Biochemist: A cysteine in a glycine-rich loop marks our site on ErpA, an iron-sulfur cluster insertion protein from an Actinomycetota bacterium.

The target is MSETLTHTVDLTEVARDKVRALIEAEANEELRLRIEVKTGGCSGFIYQLFFDEELSESDAVRDFNGVQVVVDMKSVPYLDGASIDYEDTIQKQGFTIDNPNAQSTCACGDSFG

The starting nanobody, numbered sequentially like the target, is QVQLVESGGGLVQPRGSLRLSCAASGFTVSKVNVSWYRQAPGKEREMVSTIGWLLNEKNYSDSVKGRFTISRDNAKNTVYLHMNSLKPEDTAVYYCNARVGSREPWGQGTQVTVSS

Predicted complex (target, then binder):
């Protein structure tokens, strides 16, 4: 391993624990949490968050106590300082993204400009 | 063995409605992100709508926002695109797409034609 790229996206303890539980339920230790930025949505960009088994040379990786978060290098600038959290309330259960780089957020909450 | 199949396209009058289906086999739609794209003749393929799993959110392009709705039926392992208030500009081949681990299956596409 000659070089490991990194990023600044944070994963909260709550989110990390949830990701670990989901990966364990899949019984696949090669799964990593990937976040990507794509064009689309009402504000011009959207997040995509999913599990991925693959890494490429251009991926940046951070480890959170055995849970790895992967960001492709094209997405890294859009996610600088962002945080992945998990909300577990009676009204809402799901991951959320807090991104200080967002200038606006669509009414749906998952796109930014 | 991972496969997506689109259906529900056809010829429809302006201001009409259609429901497109994206049926999945070999994986569960409830655990992946699924997107609809379209491609009109002579144009690039563009994102229309996406439905997420972990973020549990729905997104739409500006050109379809307020007219199209994406939904997921986990029991039928199918994602739908409900298209209302159709315009001639919506004429295209519609594709669904998913990210399944390292694979990114696409359907064969379904033609939607809105006559003017």
């Amino acid at each position: 391993m000659s070089e490991t790229l990194t990023h600044t996206v944070d994963l909260t303890e709550v989110a990390r624990d949830k990701v670990r539980a989901l990966i364990e339920a899949e019984a696949n230790e090669e799964l990593r949490l990937r976040i990507e930025v794509k064009t689309g949505g009402c504000s011009g960009f959207i997040y995509q968050l999913f599990f991925d088994e693959e890494l490429s040379e251009s991926d940046a990786v951070r480890d959170f106590n055995g849970v790895q978060v992967v960001v492709d290098m094209k997405s890294v600038p859009y996610l600088d300082g962002a945080s992945i959290d998990y909300e577990d309330t009676i009204q809402k259960q799901g991951f959320t993204i807090d991104n200080p780089n967002a200038q606006s957020t669509c009414a749906c909450g998952d796109s930014f400009g | 063995q991972v496969q997506l199949v689109e259906s529900g396209g056809g010829l429809v009058q302006p201001r009409g409605s259609l429901r497109l289906s994206c049926a999945a086999s070999g994986f569960t739609v409830s655990k992946v992100n699924v997107s609809w794209y379209r491609q009109a003749p002579g144009k690039e393929r563009e994102m229309v709508s996406t439905i997420g799993w972990l973020l549990n959110e729905k997104n739409y392009s500006d050109s379809v926002k307020g007219r199209f709705t994406i939904s997921r039926d986990n029991a039928k392992n199918t994602v739908y695109l409900h298209m209302n208030s159709l315009k001639p500009e919506d004429t295209a081949v519609y594709y669904c797409n998913a990210r399944v681990g390292s694979r990114e299956p696409w359907g064969q596409g379904t033609q939607v034609t809105v006559s003017s």

Structural biologist: All structures and outcomes here are computed, not measured. Replacements are always in the binder, and their contact partners belong to the target. Each design builds on, and is compared with, the best so far, the incumbent.

Biochemist: Tell me whether N33D with K58E affects binding.

Structural biologist: It seems to: predicted binding improves, and both carry forward. In CDR1, Asn33 hydrogen-bonds to the Leu49 backbone, whereas Asp33 rests against Gln48. In CDR2, Glu58 gives up a faint contact with Cys108. The pose shifts and binder Leu55 gains a backbone hydrogen bond to Lys92, so the benefit may be indirect.

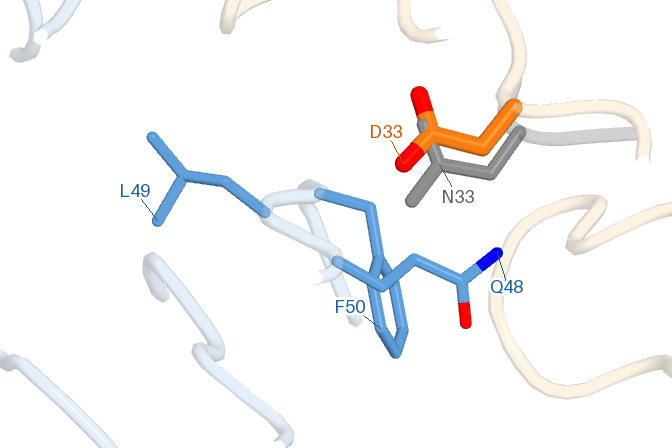
N33D near Gln48, Leu49 and Phe50, with the old side chain gray, the new orange and target residues blue. Throughout, dashed lines are the polar contacts of just the one model drawn; the discussion ignores those that don't recur across predictions.

Biochemist: Characterise the outcome of L54S with L55G.

Structural biologist: Greatly impaired predicted binding. These CDR2 leucines cover a hydrophobic patch, Leu54 against Leu49, Phe50, Phe51 and Phe95, and Leu55 against Tyr47, Leu49, Phe95 and Ile97. Serine and glycine probably leave it uncovered, and no reliable pose emerges.

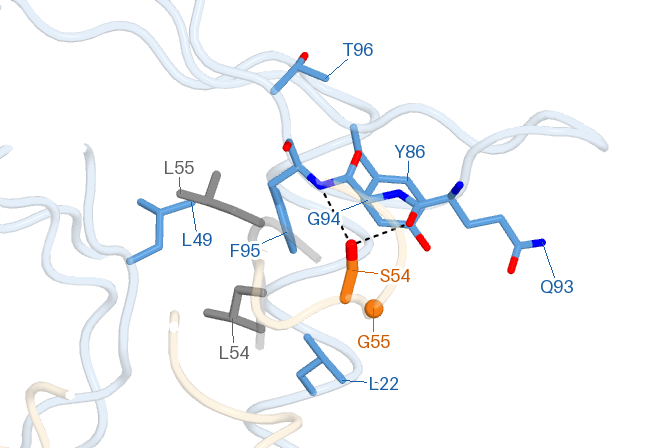
L54S and L55G near target Leu22, Leu49 and Phe95.

Biochemist: Does S35Y with L55G outperform the incumbent?

Structural biologist: No, it is predicted to underperform badly, with no dependable placement. Glycine again removes Leu55's nonpolar side chain, though tyrosine might also crowd the spot where Ser35 grazes Gln48.

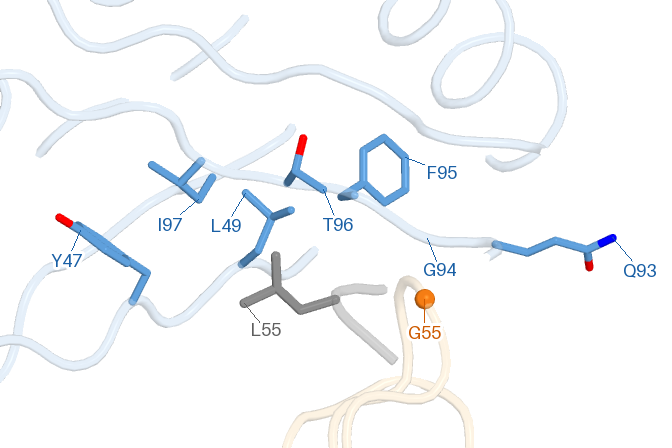
L55G near target Tyr47, Leu49, Phe95 and Ile97.

Biochemist: Would you expect L55M with E57T to help engagement?

Structural biologist: Yes, it should help greatly, and this becomes the incumbent. Flexible Met55 keeps leucine's hydrophobic partners and also reaches Asp110. Thr57 trades glutamate's salt bridge with Lys92 for a hydrogen bond to Asp110, which binder Asn59 now bonds to as well. Removing a negative charge near that aspartate plausibly helps, but the replacements share the credit.

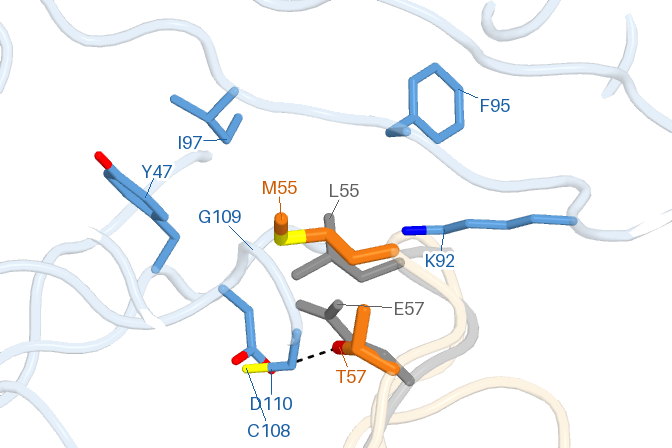
L55M and E57T near target Lys92, Phe95, Ile97 and Asp110.

Biochemist: With G101I and S102P, would you predict a stronger or weaker binder?

Structural biologist: Much weaker. In CDR3, Ile101 adds packing against Phe51, Asp52 and Glu53, but Pro102 loses serine's backbone hydrogen bond to Asp52 and its contact with Glu54. Proline's rigid ring may reshape the loop. The pose moves, costing Met55 and Thr57 contacts with Asp110.

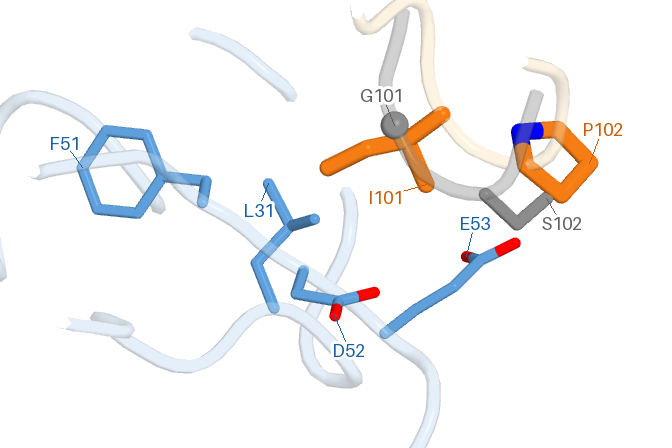
G101I and S102P near target Phe51, Asp52 and Glu53, with the old binder laid onto the new pose.

Biochemist: Do L54I and E58F affect binding?

Structural biologist: They seem to: predicted binding weakens sharply, and the pose is uncertain. Isoleucine branches beside the backbone, which might disturb Leu54's fit and its main-chain hydrogen bond with Phe95. Glu58 only brushes Cys108, but phenylalanine there could contribute.

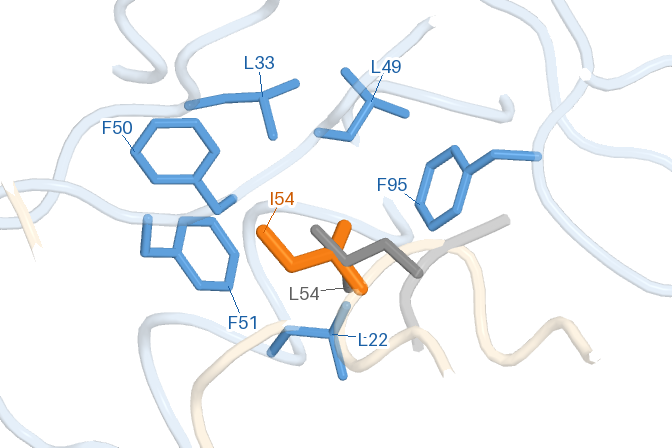
L54I near target Leu49, Phe50, Phe51 and Phe95.

Biochemist: How would you characterise T50G with S102E?

Structural biologist: Severely impaired binding, as modelled. Gly50 loses threonine's light touch on Ile46 and may loosen the base of CDR2. Glu102 still meets target Glu54 but drops the backbone bond to Asp52, and its charge probably suits neither acid.

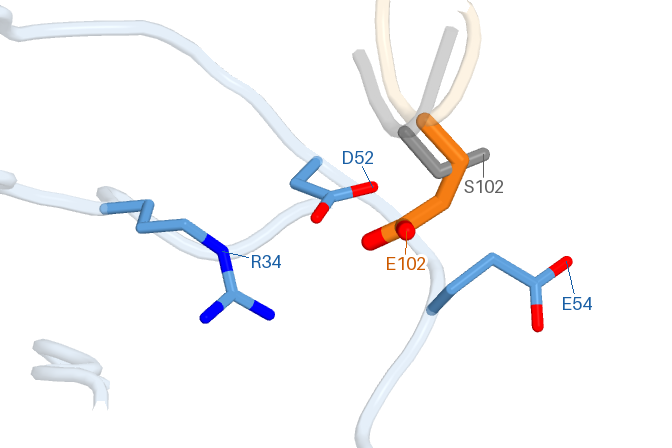
S102E near target Arg34, Asp52 and Glu54.

Biochemist: Does combining L54W, E58R, N97D and R99L beat the incumbent?

Structural biologist: No, it is predicted to fall far short, without a credible pose. Tryptophan may be too large for Leu54's niche, and leucine cannot replace CDR3 Arg99's salt bridge with Glu36. Glu58 and Asn97 have only marginal contacts, but the causes are inseparable.

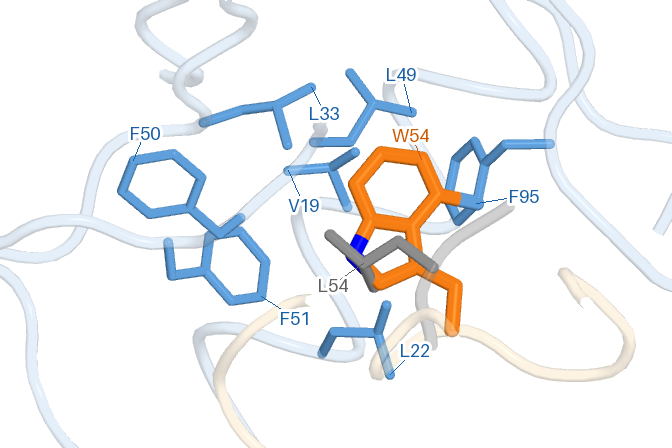
L54W near target Leu33, Leu49, Phe51 and Phe95.

Biochemist: Should D33F with N56Q help?

Structural biologist: No, it should hinder engagement considerably. Phe33 lies against Gln48, while binder Arg99 loses its contact there. In CDR2, Asn56 hydrogen-bonds to the Gln93 backbone; glutamine, perhaps too long, merely skims it.

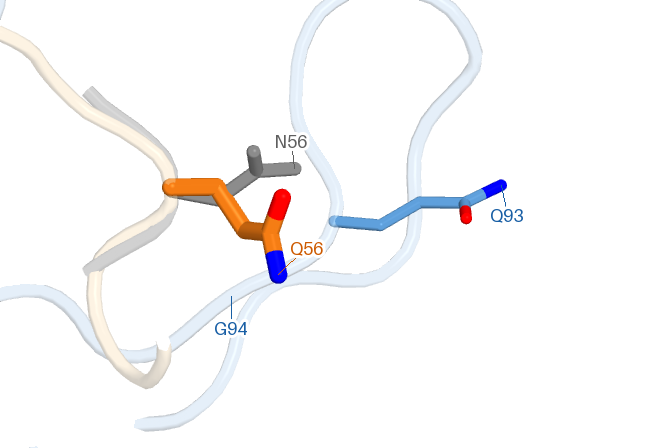
N56Q near target Gln93 and Gly94.

Biochemist: Stronger or weaker with D33T, T50Y, L54Q and N56E?

Structural biologist: Much weaker, by prediction. The pose shifts, with Thr33 against Gln48 and Tyr50 bonding to the Tyr47 backbone. Polar Gln54 bonds to Glu26 but keeps only Phe51 of its hydrophobic partners, and Glu56 loses the Gln93 bond. The new hydrogen bonds apparently cannot repay those losses.

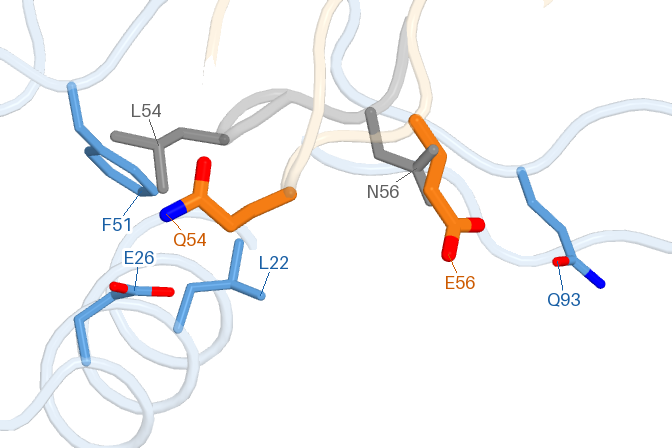
L54Q and N56E near target Glu26, Phe51 and Gln93, with the old binder laid onto the new pose.

Biochemist: Tell me whether D33A with S102N makes a difference.

Structural biologist: It seems to: predicted binding weakens greatly. Ala33 makes no lasting contact, and binder Arg99 again leaves Gln48. Asn102 gains a hydrogen bond to Glu54 but loses the backbone bond to Asp52, which may matter more.

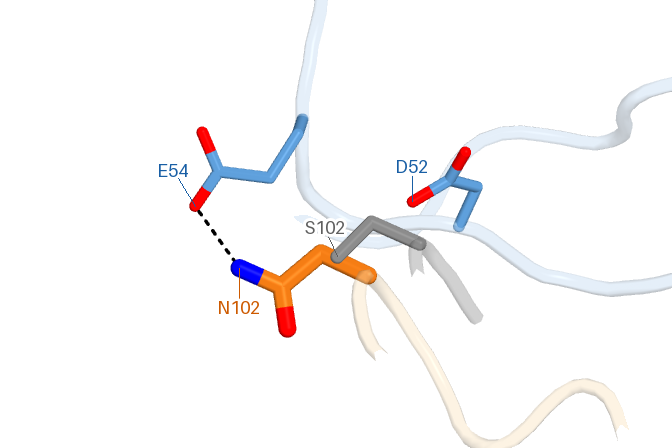
S102N near target Asp52 and Glu54.

Biochemist: Characterise L54E with N97Y.

Structural biologist: Heavily impaired predicted binding, with no trustworthy pose. Burying glutamate's charge among Leu54's nonpolar partners is probably costly. Tyrosine also adds bulk where Asn97 just reaches Lys38.

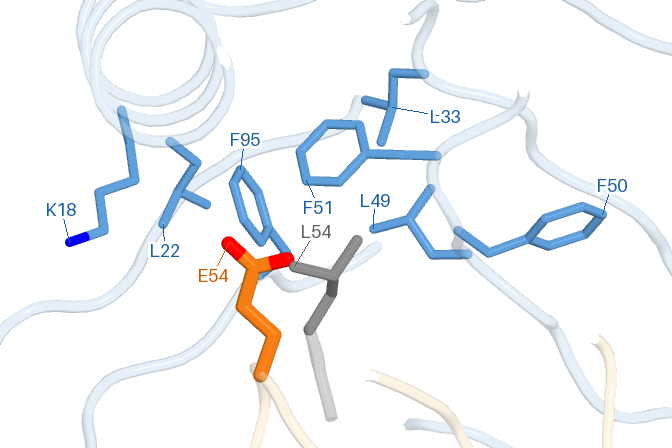
L54E near target Leu49, Phe51 and Phe95, with the variant laid onto the earlier design's pose.

Biochemist: Does D33S with N59I outperform the incumbent?

Structural biologist: No, it is predicted to do far worse. Ser33 bonds to Gln48, though binder Arg99 loses that partner. Ile59 lies against Ile46 and Asp110, but cannot make asparagine's hydrogen bonds to Asp110 and the Cys42 backbone. These target loops seem to prefer a polar partner.

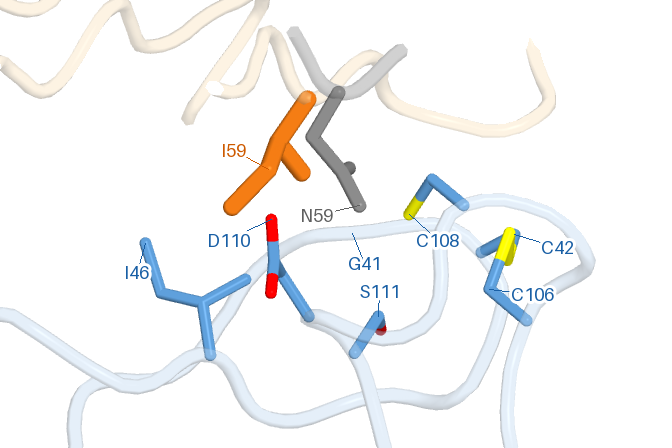
N59I near target Cys42, Ile46, Cys108 and Asp110.

Biochemist: Would you expect D33E, L54V, G101D and S102R to help?

Structural biologist: No, they should hinder engagement severely, and no convincing pose remains. Valine may underfill Leu54's niche, while Asp101 puts an acid where glycine sits near target Asp52. The longer side chains at binder positions 33 and 102 could also contribute.

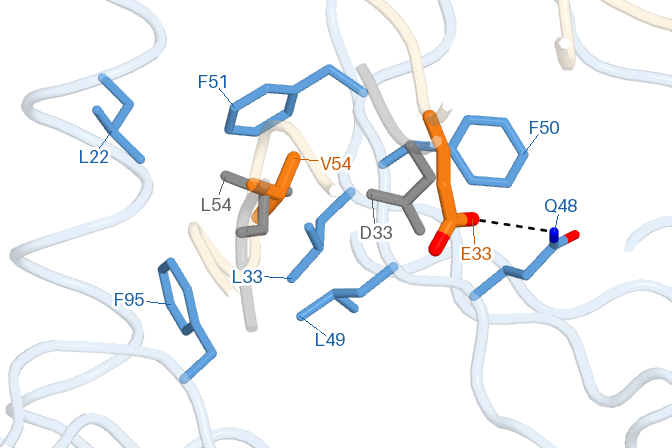
L54V and D33E near target Gln48, Leu49, Phe51 and Phe95.

Biochemist: Would L54I with N59V be stronger or weaker?

Structural biologist: Far weaker in the prediction, with the pose unresolved. Valine cannot supply Asn59's hydrogen bonds. Isoleucine recurs in a poor design, suggesting that binder position 54 needs the right shape as well as hydrophobicity.

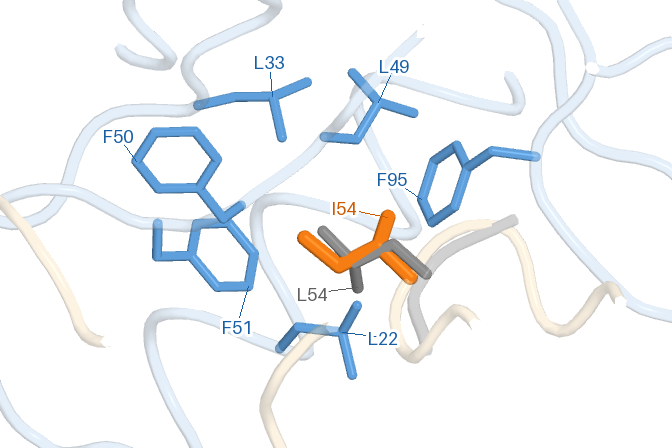
L54I near target Leu33, Leu49, Phe51 and Phe95.

Biochemist: Do V29A, G52T, W53Y and V100L together affect binding?

Structural biologist: They seem to: predicted binding improves, and all are kept. Binder positions 29 and 100 have no persistent contact before or after. Thr52 newly grazes Asp110, and Tyr53 only brushes Leu22 and Phe51, where tryptophan packs against Phe51. Binder Met55 even loses Tyr47 and Phe95, so the contacts don't explain the gain.

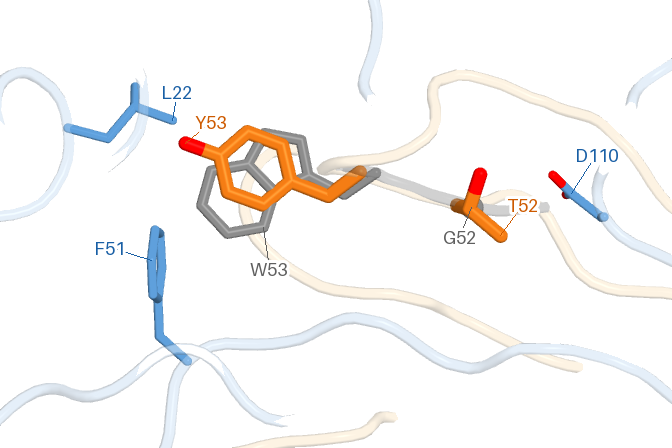
W53Y and G52T near target Leu22, Phe51 and Asp110.

Biochemist: Characterise L54M, T57R, S102R and E104Y together.

Structural biologist: Greatly impaired predicted binding, although Met54 keeps leucine's contacts and adds Leu33. Arg57 and Arg102 form salt bridges with target Asp110 and Asp59, but approach Lys92 and Arg34 respectively, which may repel them. Tyr104 exchanges glutamate's salt bridge with Lys38 for a hydrogen bond to Gln48.

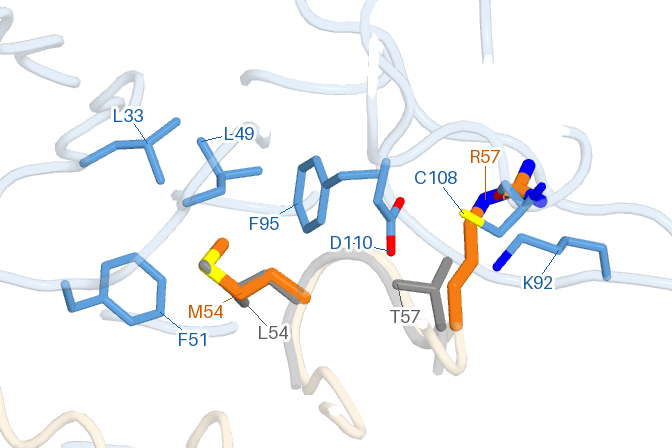
L54M and T57R near target Leu49, Lys92, Phe95 and Asp110.

Biochemist: Does K31A with Y53W surpass the incumbent?

Structural biologist: No, it is predicted to trail far behind. Trp53 regains its packing on Phe51, but Ala31 forfeits CDR1's salt bridge with Glu26, and binder Met55 loses Ile97. The salt bridge is a plausible cause, though restoring tryptophan may also cost something.

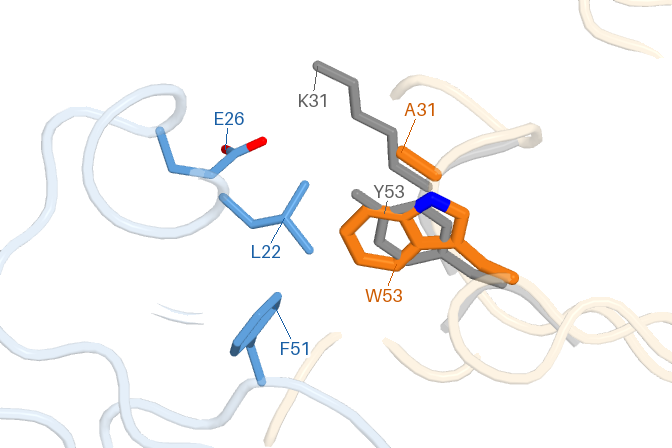
Y53W and K31A near target Leu22, Glu26 and Phe51.

Biochemist: Should D33V, T52K, T57K and R99N help?

Structural biologist: No, they should hinder engagement greatly. Val33 swaps the hydrogen bond aspartate now makes with Gln48 for nonpolar contact. Lys52 pairs with Asp110, and Asn99 bonds to Glu36 and Gln48. However, Lys57 loses threonine's bond to Asp110 and binder Ser102 loses Asp52, which may outweigh those gains.

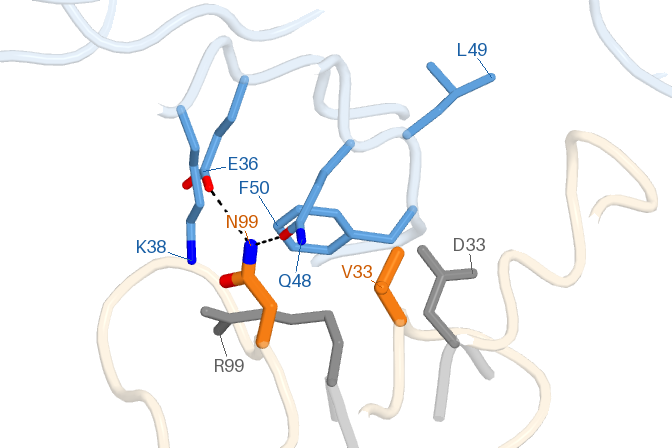
R99N and D33V near target Glu36, Gln48 and Phe50.

Biochemist: Which design is best overall?

Structural biologist: The one carrying V29A, N33D, G52T, W53Y, L55M, E57T, K58E and V100L. Its predicted binding is far better than the start's, with a confidently modelled interface.

Its sequence is QVQLVESGGGLVQPRGSLRLSCAASGFTASKVDVSWYRQAPGKEREMVSTITYLMNTENYSDSVKGRFTISRDNAKNTVYLHMNSLKPEDTAVYYCNARLGSREPWGQGTQVTVSS

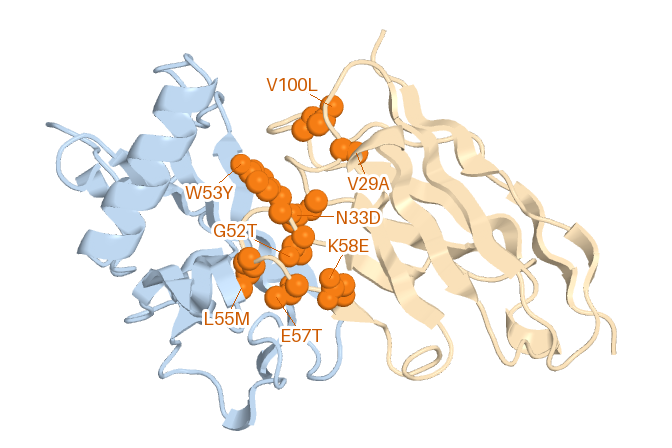
The final complex, target pale blue and binder pale orange, with side chains that differ from the start as orange spheres.

Biochemist: What does this target want from a binder?

Structural biologist: The predictions favor a hydrophobic CDR2 tip: Leu54 against target Leu49, Phe50, Phe51 and Phe95, with Met55 beside it on Leu49 and Ile97. Around it they favor short polar side chains, with Thr57 and Asn59 bonding to Asp110, Asn56 to the Gln93 backbone and Asp33 to Gln48. Binder Ser102 holds Asp52 through a backbone bond, and Arg99 lies across Gln48 and Phe50. Salt bridges from binder Lys31 to Glu26 and from binder Glu104 to Lys38 complete the interface.

They disfavor designs that replace Leu54 or Ser102, or that put glycine at binder position 55, a long basic residue at 57 or a nonpolar one at 59. Since replacements always come in groups, each of these preferences is an inference.